# Swap by swap: a nanobody against an Acinetobacter ankyrin repeat protein

The target is an ankyrin repeat domain-containing protein from Acinetobacter.

Target sequence: MKLLNLNMGIITSDSIKNPLFTAIYRGNLDIVKILIKHGVNYRVAYTGDYAENLDAEAFALERGEREIANYLHSLKKQDHLL

Starting nanobody, numbered sequentially along the chain: EVQLVESGGGTVQPGGSLRLSCEVSGTGFSIALMGWDRQAPGKQRELVATIQRSGGTKYADSVKGRFAISRDKDKNTVYLEMNNLKPEDTAVYYCDVHYRYLGSSDFQQSWGQGTQVTVSS

Computed backbone of the complex, before any changes:
């Protein structure tokens, strides 16, 4: 929580409320999948002093959540095909 | 193209130690996550350890307290120090990186050829 508040404080207050980023922060792949099924936009990206174009996949990688990152990556590939 | 070179594998007796290294070379990319996977004969590939850009680490339960992942801050080199090795640690170990080229939003994953670790009793 402290790191998220400090590092994400350079992102808008609306980005702090993003439930997908919260699920990633907590390492909960099941909740990530539920949010995606309910149409949460996984391509929303934030830029601040410490990161450019920080979308959900990038955030998952920076958090060391490799399984979540791989899942999100696979969604982007499916978008190319669809 | 990102190039990965693993080294440090070999044969040791149970209780022994090995240190694996992976040098990541190439230009124009940024690495977000580095790690090690392993695959034993007839088994699925499994995550062993990861190290974040910030230095945070994660480990598979089967190796906690015995393995240590680290990186060289001045190079794109990641290490796996393996202690108290057991026969079930026998596998091909793969270095794994997630990265993107500068100017790209798309991440890629690359891995090396692997290095054999054999723990024989």
């Amino acid at each position: 929580m402290k790191l998220l508040n400090l590092n994400m404080g350079i992102i808008t207050s609306d980005s702090i409320k993003n439930p997908l980023f919260t699920a990633i922060y907590r390492g909960n792949l099941d909740i990530v999948k539920i949010l995606i099924k309910h149409g949460v936009n996984y391509r929303v990206a934030y830029t601040g002093d410490y990161a450019e174009n920080l979308d959900a996949e990038a955030f998952a990688l920076e958090r060391g959540e490799r399984e979540i990152a791989n899942y999100l990556h696979s969604l982007k590939k499916q978008d190319h095909l669809l | 193209e990102v190039q990965l070179v693993e080294s440090g594998g070999g044969t040791v007796q149970p209780g022994g130690s090995l240190r694996l290294s992976c040098e990541v070379s190439g230009t124009g990319f940024s690495i977000a996550l580095m790690g090690w996977d392993r695959q034993a004969p007839g088994k699925q590939r499994e995550l062993v350890a990861t190290i974040q850009r910030s230095g945070g680490t994660k480990y598979a339960d089967s190796v906690k307290g015995r393995f240590a992942i680290s990186r060289d801050k001045d190079k794109n080199t990641v290490y796996l120090e393996m202690n108290n090795l057991k026969p079930e640690d026998t596998a091909v170990y793969y270095c794994d990186v997630h990265y993107r080229y500068l100017g790209s939003s798309d991440f890629q994953q690359s891995w090396g050829q692997g290095t054999q670790v054999t723990v024989s009793s």

All structures and binding effects here are computed rather than measured, and could be mistaken.

## Round 1: S105G and F107L

With S105G and F107L in the nanobody's CDR3, predicted affinity decreased sharply. F107 had rested against the target's E57, A58 and L61, while S105 only grazed its N53 and K76. The variant could not be placed reliably. Leucine may cover that helical patch less well than an aromatic ring, or glycine may have loosened the loop.

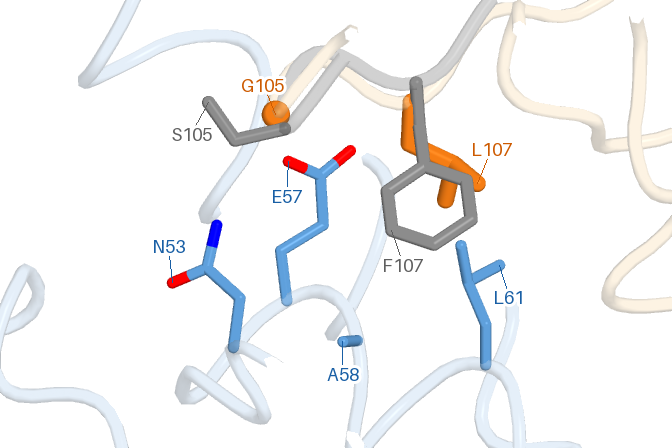
F107L and S105G overlaid on the earlier pose near target N53, E57, A58 and L61, with old side chains gray, new ones orange and target residues blue. Throughout, dashed lines are the polar contacts of just the one model drawn; the description keeps to bonds found in a majority of the models.

## Round 2: H98F and R100T

The CDR3 swaps H98F and R100T were expected to hurt badly. H98 had sat against target L61 and R66, and R100 had hydrogen-bonded to the backbone of target E52. No dependable binding geometry emerged. Phenylalanine lacks histidine's polar nitrogens and threonine lacks arginine's reach, so either could have been responsible.

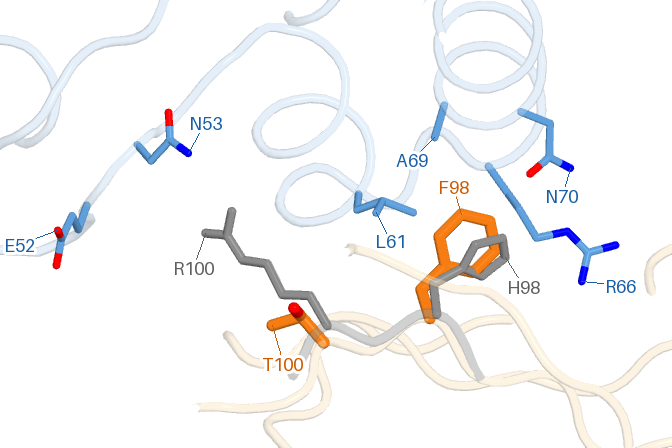
H98F and R100T overlaid on the earlier pose, with target E52, N53, L61 and R66.

## Round 3: K58L and D96S

Computed binding went far down with K58L in CDR2 and D96S in CDR3. K58 had lain against target G64 and formed a salt bridge with E65, while D96 had paired with target R66. Both replacements were uncharged, which may explain why the variant's position on the target became uncertain.

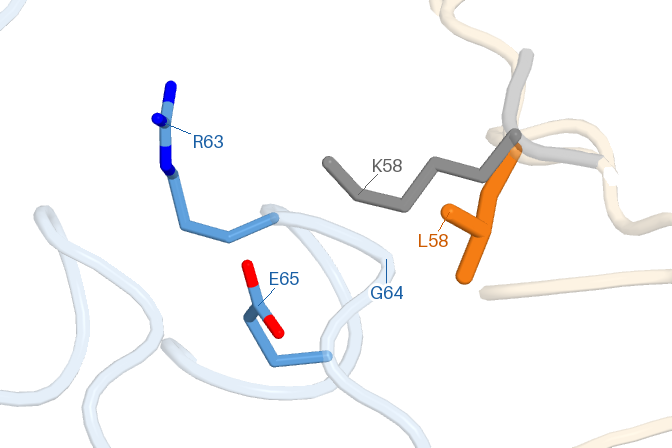
K58L overlaid on the earlier pose, beside target R63, G64 and E65.

## Round 4: H98F and S105D

Combining H98F with S105D in CDR3 was expected to give a much weaker binder. Once more, the complex could not be modelled with confidence. S105 had been peripheral, whereas H98 had touched target L61 and R66. A second setback with H98F cast suspicion on the phenylalanine, without isolating it. The starting design remained the baseline.

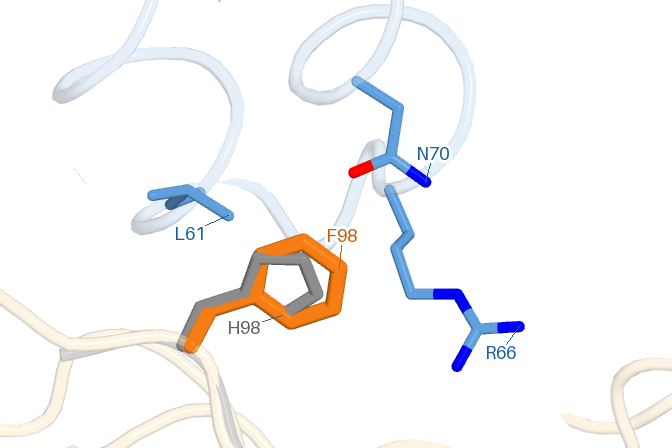
H98F overlaid on the earlier pose, near target L61, R66 and N70.

## Round 5: Q52L and R100V

Predicted binding was reduced by Q52L in CDR2 together with R100V in CDR3. Q52 had nestled against target R63 and G64, hydrogen-bonding to the R63 backbone, and R100 had bonded to the target's E52 backbone. Neither leucine nor valine has a side chain that can form such bonds, a plausible reason why no trustworthy pose was found.

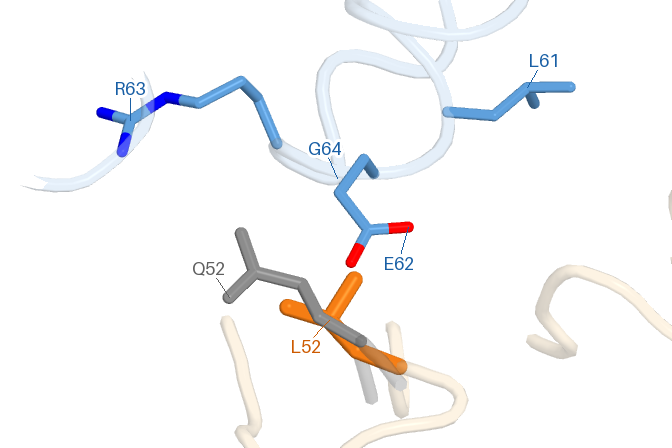
Q52L with target L61, E62, R63 and G64.

## Round 6: A32S and S54D

With A32S in CDR1 and S54D in CDR2, predicted affinity increased. S32 kept alanine's contact with target L61 and added a hydrogen bond to E62. Position 54, previously without a lasting contact, now brushed target N7. The binder's Q52 also settled against target E62, moving its backbone hydrogen bond there from R63. Closer engagement of E62 was the likeliest source of the gain, though the swaps were not separated. This variant became the baseline.

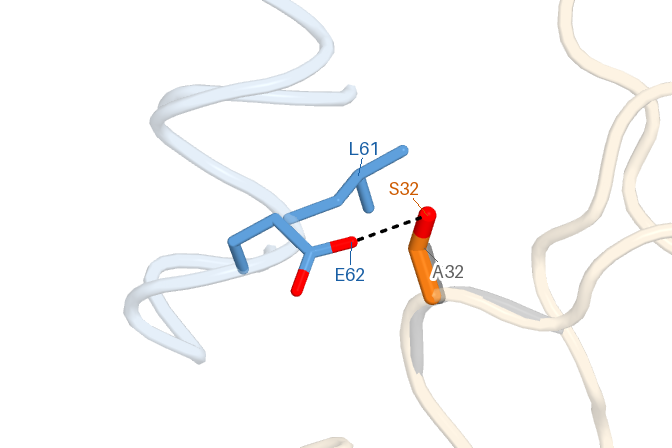
A32S beside target L61 and E62.

## Round 7: L33Y and D54S

L33Y in CDR1, paired with D54S in CDR2, sent computed binding steeply down. L33 had fitted against target L61, G64 and R66, and the variant had no reliable placement. D54S merely restored the original serine at a marginal contact with target N7, so the bulky tyrosine probably crowded a space that suited leucine.

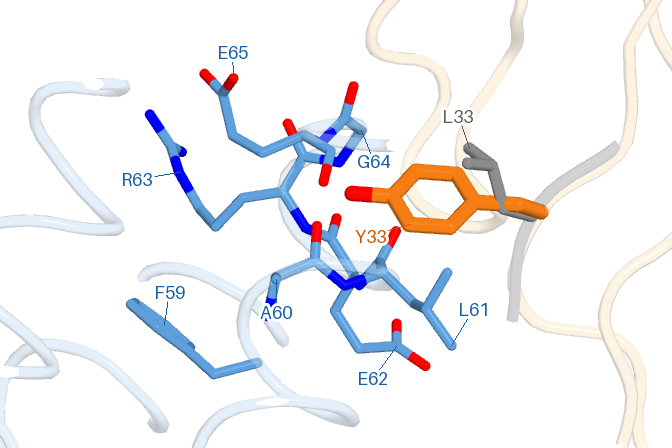
L33Y overlaid on the earlier pose, with the target stretch from F59 to E65.

## Round 8: H98F and L102R

Predicted binding was greatly reduced when H98F was joined by L102R in CDR3. L102 had made no consistent contact with the target, while H98 had lain against its L61 and R66. H98F had now left the pose unresolved alongside three different partner swaps, strengthening the inference that phenylalanine fitted poorly here.

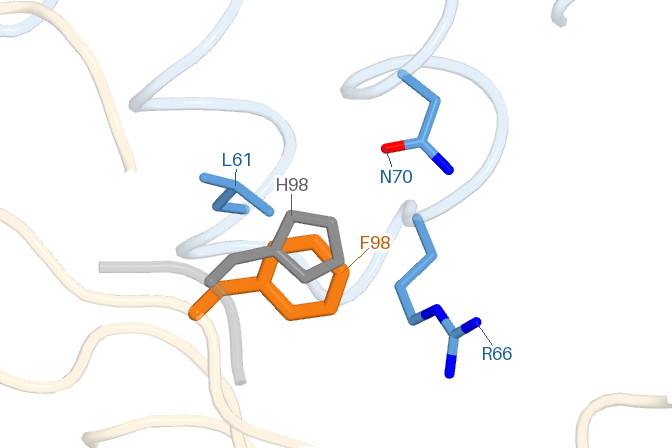
H98F with target L61, R66 and N70.

## Round 9: S32A and R100T

Reversing the CDR1 change with S32A and adding R100T in CDR3 was expected to hurt. A32 lost serine's hydrogen bond to target E62 and only skimmed L61 and E62. T100 made no lasting contact, where arginine had bonded to the backbone of target E52 and N53. The binder's Q52 also stopped resting against E62. Both loops seemed to have loosened their hold, and the round 6 design stayed the baseline.

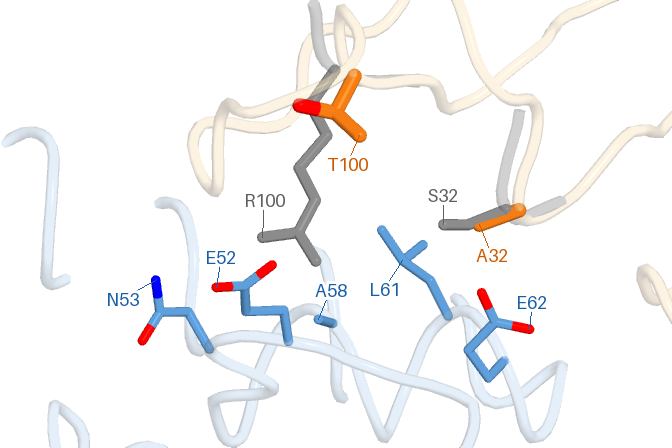
S32A and R100T with target E52, N53, A58, L61 and E62.

## Round 10: S32P and Q109N

S32P in CDR1 plus Q109N in CDR3 was expected to make a stronger binder. P32 gave up the hydrogen bond to target E62 but pressed against both L61 and E62. N109 lost glutamine's faint contacts with target R66 and N70. Proline's compact ring may have fitted the helix surface well or stiffened CDR1, although Q109N could also have contributed. Both swaps entered the baseline.

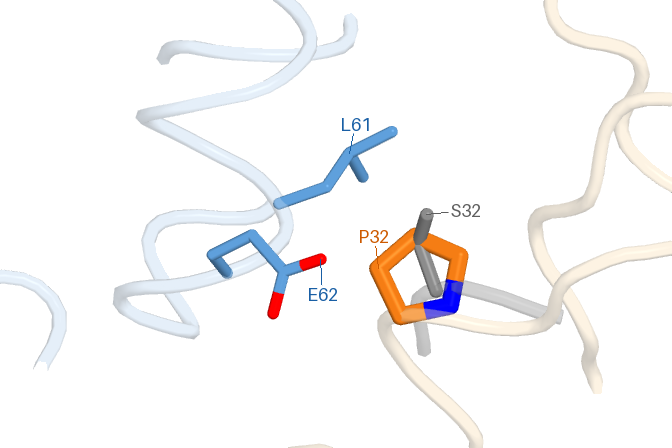
S32P beside target L61 and E62.

## Round 11: D54S and D96N

Computed binding went up with D54S in CDR2 and D96N in CDR3. Position 54 stayed peripheral, its light contacts shifting from target N7 and M8 to L6 and N7. N96 replaced the salt bridge to target R66 with a hydrogen bond, and the binder's Q52 regained its bond to the target's R63 backbone. A neutral partner for R66 may have sufficed because framework D37 already supplied a negative charge. The contacts did not show which swap helped, and both were carried forward.

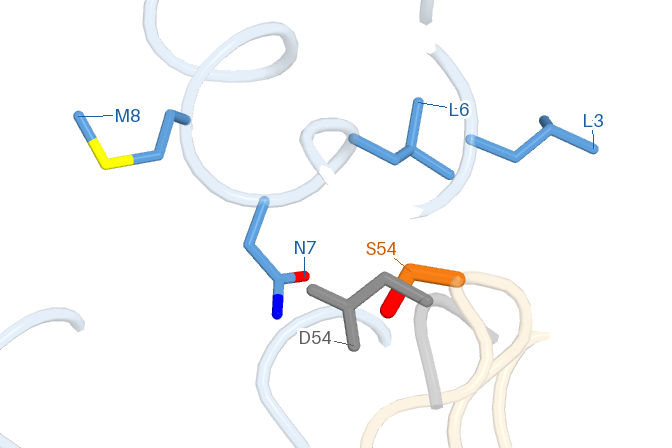
D54S with target L3, L6, N7 and M8.

## Round 12: Q52H and K58R

Two CDR2 swaps, Q52H and K58R, brought a large decrease in predicted affinity. Q52 had lain along target E62, R63 and G64, bonding to the backbone of E62 and R63, while K58 had paired with target E65. The variant's pose was uncertain. Histidine is still polar and arginine still positive, so this stretch may demand a particular shape as well as suitable chemistry.

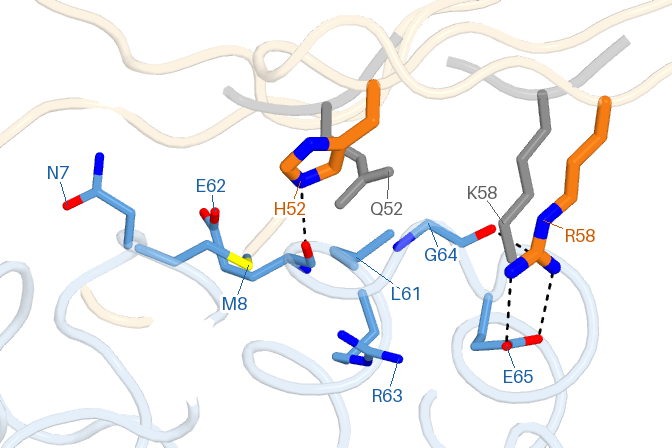
Q52H and K58R with the target stretch from L61 to E65.

## Round 13: L33S and K58D

L33S in CDR1 and K58D in CDR2 were expected to hurt severely. No convincing complex was modelled. Serine offered little to replace leucine's nonpolar contact with target L61, G64 and R66. Aspartate put a negative charge where lysine had paired with target E65, probably turning attraction into repulsion.

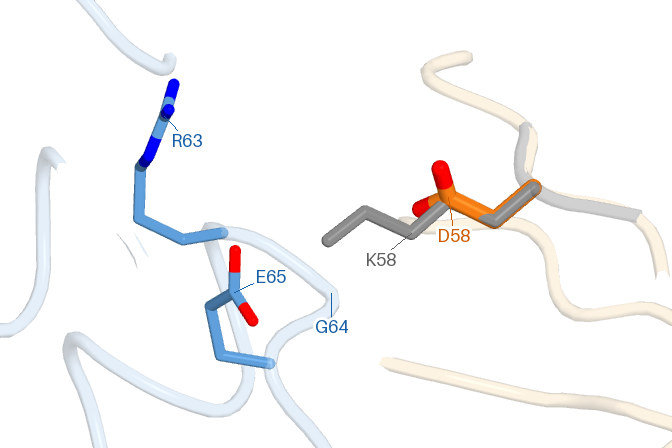
K58D overlaid on the earlier pose, beside target R63, G64 and E65.

## Round 14: R53N and S104D

Predicted binding was reduced with R53N in CDR2 and S104D in CDR3. The binder's R53 had formed a salt bridge with target E62, which the shorter, neutral asparagine only grazed. Its Q52 also lost the bond to the target's R63 backbone. Position 104 brushed target N53 both before and after, making the CDR2 losses the more likely explanation.

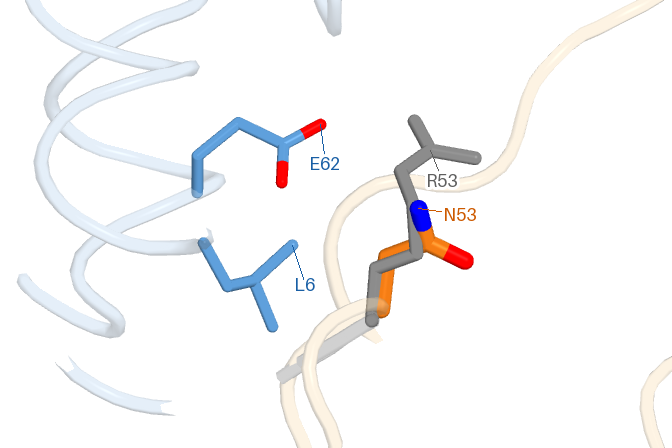
R53N with target L6 and E62.

## Round 15: H98I and S105T

The CDR3 pair H98I and S105T drove computed binding far down. I98 still lay against target L61 and R66, and T105 sat more firmly against target N53 than serine had, but the nanobody's pose shifted. The contacts alone did not explain the drop. Histidine's flat, polar ring may help set the binding orientation.

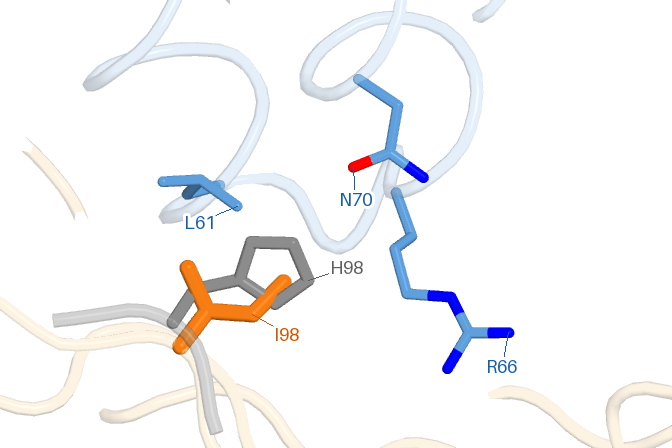
H98I with target L61, R66 and N70.

## Round 16: N96W and S104A

With N96W and S104A in CDR3, the nanobody was expected to be a far weaker binder. N96 had hydrogen-bonded to target R66, while S104 had only skimmed target N53. The variant could not be positioned with confidence, most likely because tryptophan was too large for the space beside R66.

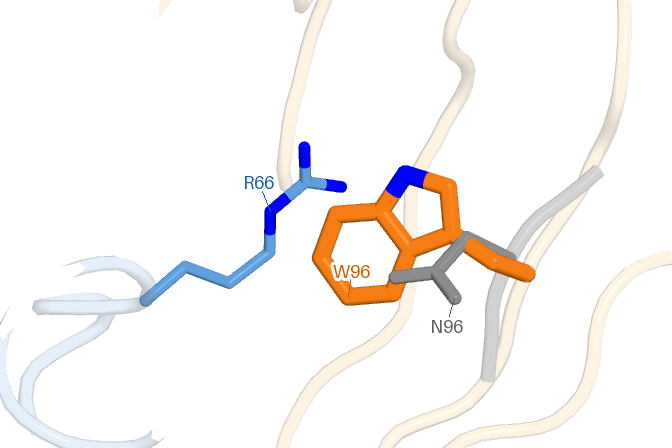
N96W overlaid on the earlier pose, beside target R66.

## Round 17: P32N and K58L

Predicted affinity decreased steeply with P32N in CDR1 and K58L in CDR2. The binding geometry was left in doubt. Asparagine replaced the ring that had rested against target L61 and E62, and leucine could not keep lysine's salt bridge to target E65. As in round 3, losing that charge was a plausible cause, but was not isolated.

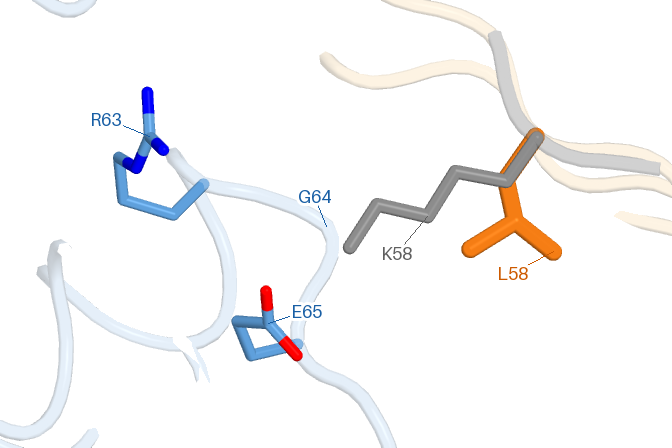
K58L overlaid on the earlier pose, near target R63, G64 and E65.

## Round 18: P32F and S54T

P32F in CDR1 with S54T in CDR2 lowered computed binding. F32 kept the contacts with target L61 and E62 and also reached A58. T54 brushed target E62 instead of L6 and N7, and framework L47 came to rest against target R66. The added contacts did not account for the decline, which might reflect the loss of proline's rigidity.

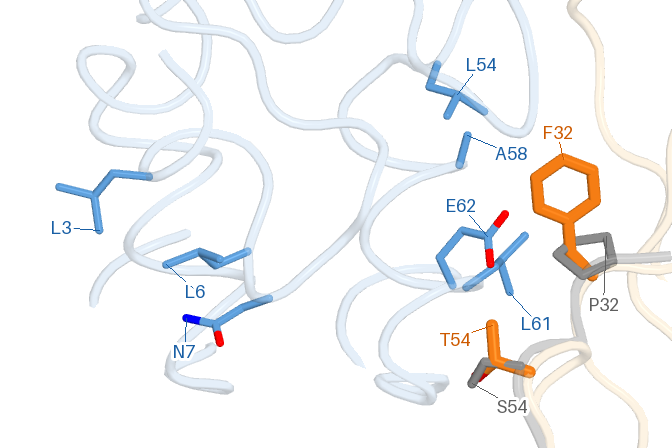
P32F and S54T with target L6, N7, A58, L61 and E62.

## The final design

The best design overall was the baseline from round 11, which differed from the start by A32P, D96N and Q109N. Its predicted binding was greatly improved, and its interface was modelled with confidence.

Final sequence: EVQLVESGGGTVQPGGSLRLSCEVSGTGFSIPLMGWDRQAPGKQRELVATIQRSGGTKYADSVKGRFAISRDKDKNTVYLEMNNLKPEDTAVYYCNVHYRYLGSSDFQNSWGQGTQVTVSS

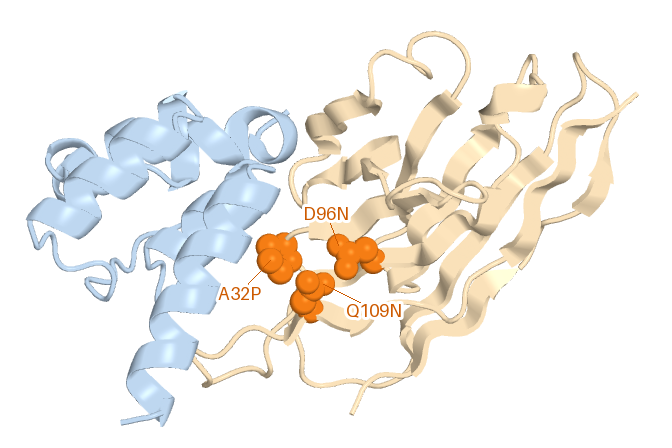
The final complex, with the target pale blue, the binder pale orange and the side chains that differ from the start as orange spheres.

## What this target wants

The predictions favor a binder that covers the target's L61 and the run of residues through R66. Around L61, they favor a compact proline at binder position 32, leucine at 33, histidine at 98 and an aromatic F107, which also covers target E57 and A58.

For the target's charged side chains, they favor positive R53 opposite E62, positive K58 opposite E65, and negative D37 with a small, polar N96 opposite R66. Exposed backbone calls for hydrogen-bonding side chains with enough reach: binder Q52 for target E62 and R63, and binder R100 for target E52 and N53.

Swaps always came in pairs, so individual preferences remain inferences. Still, the predictions argue against bulky rings at binder positions 32, 33 and 96, nonpolar replacements at 52 and 98, shorter side chains at 53 and 100, and replacing K58, even with arginine.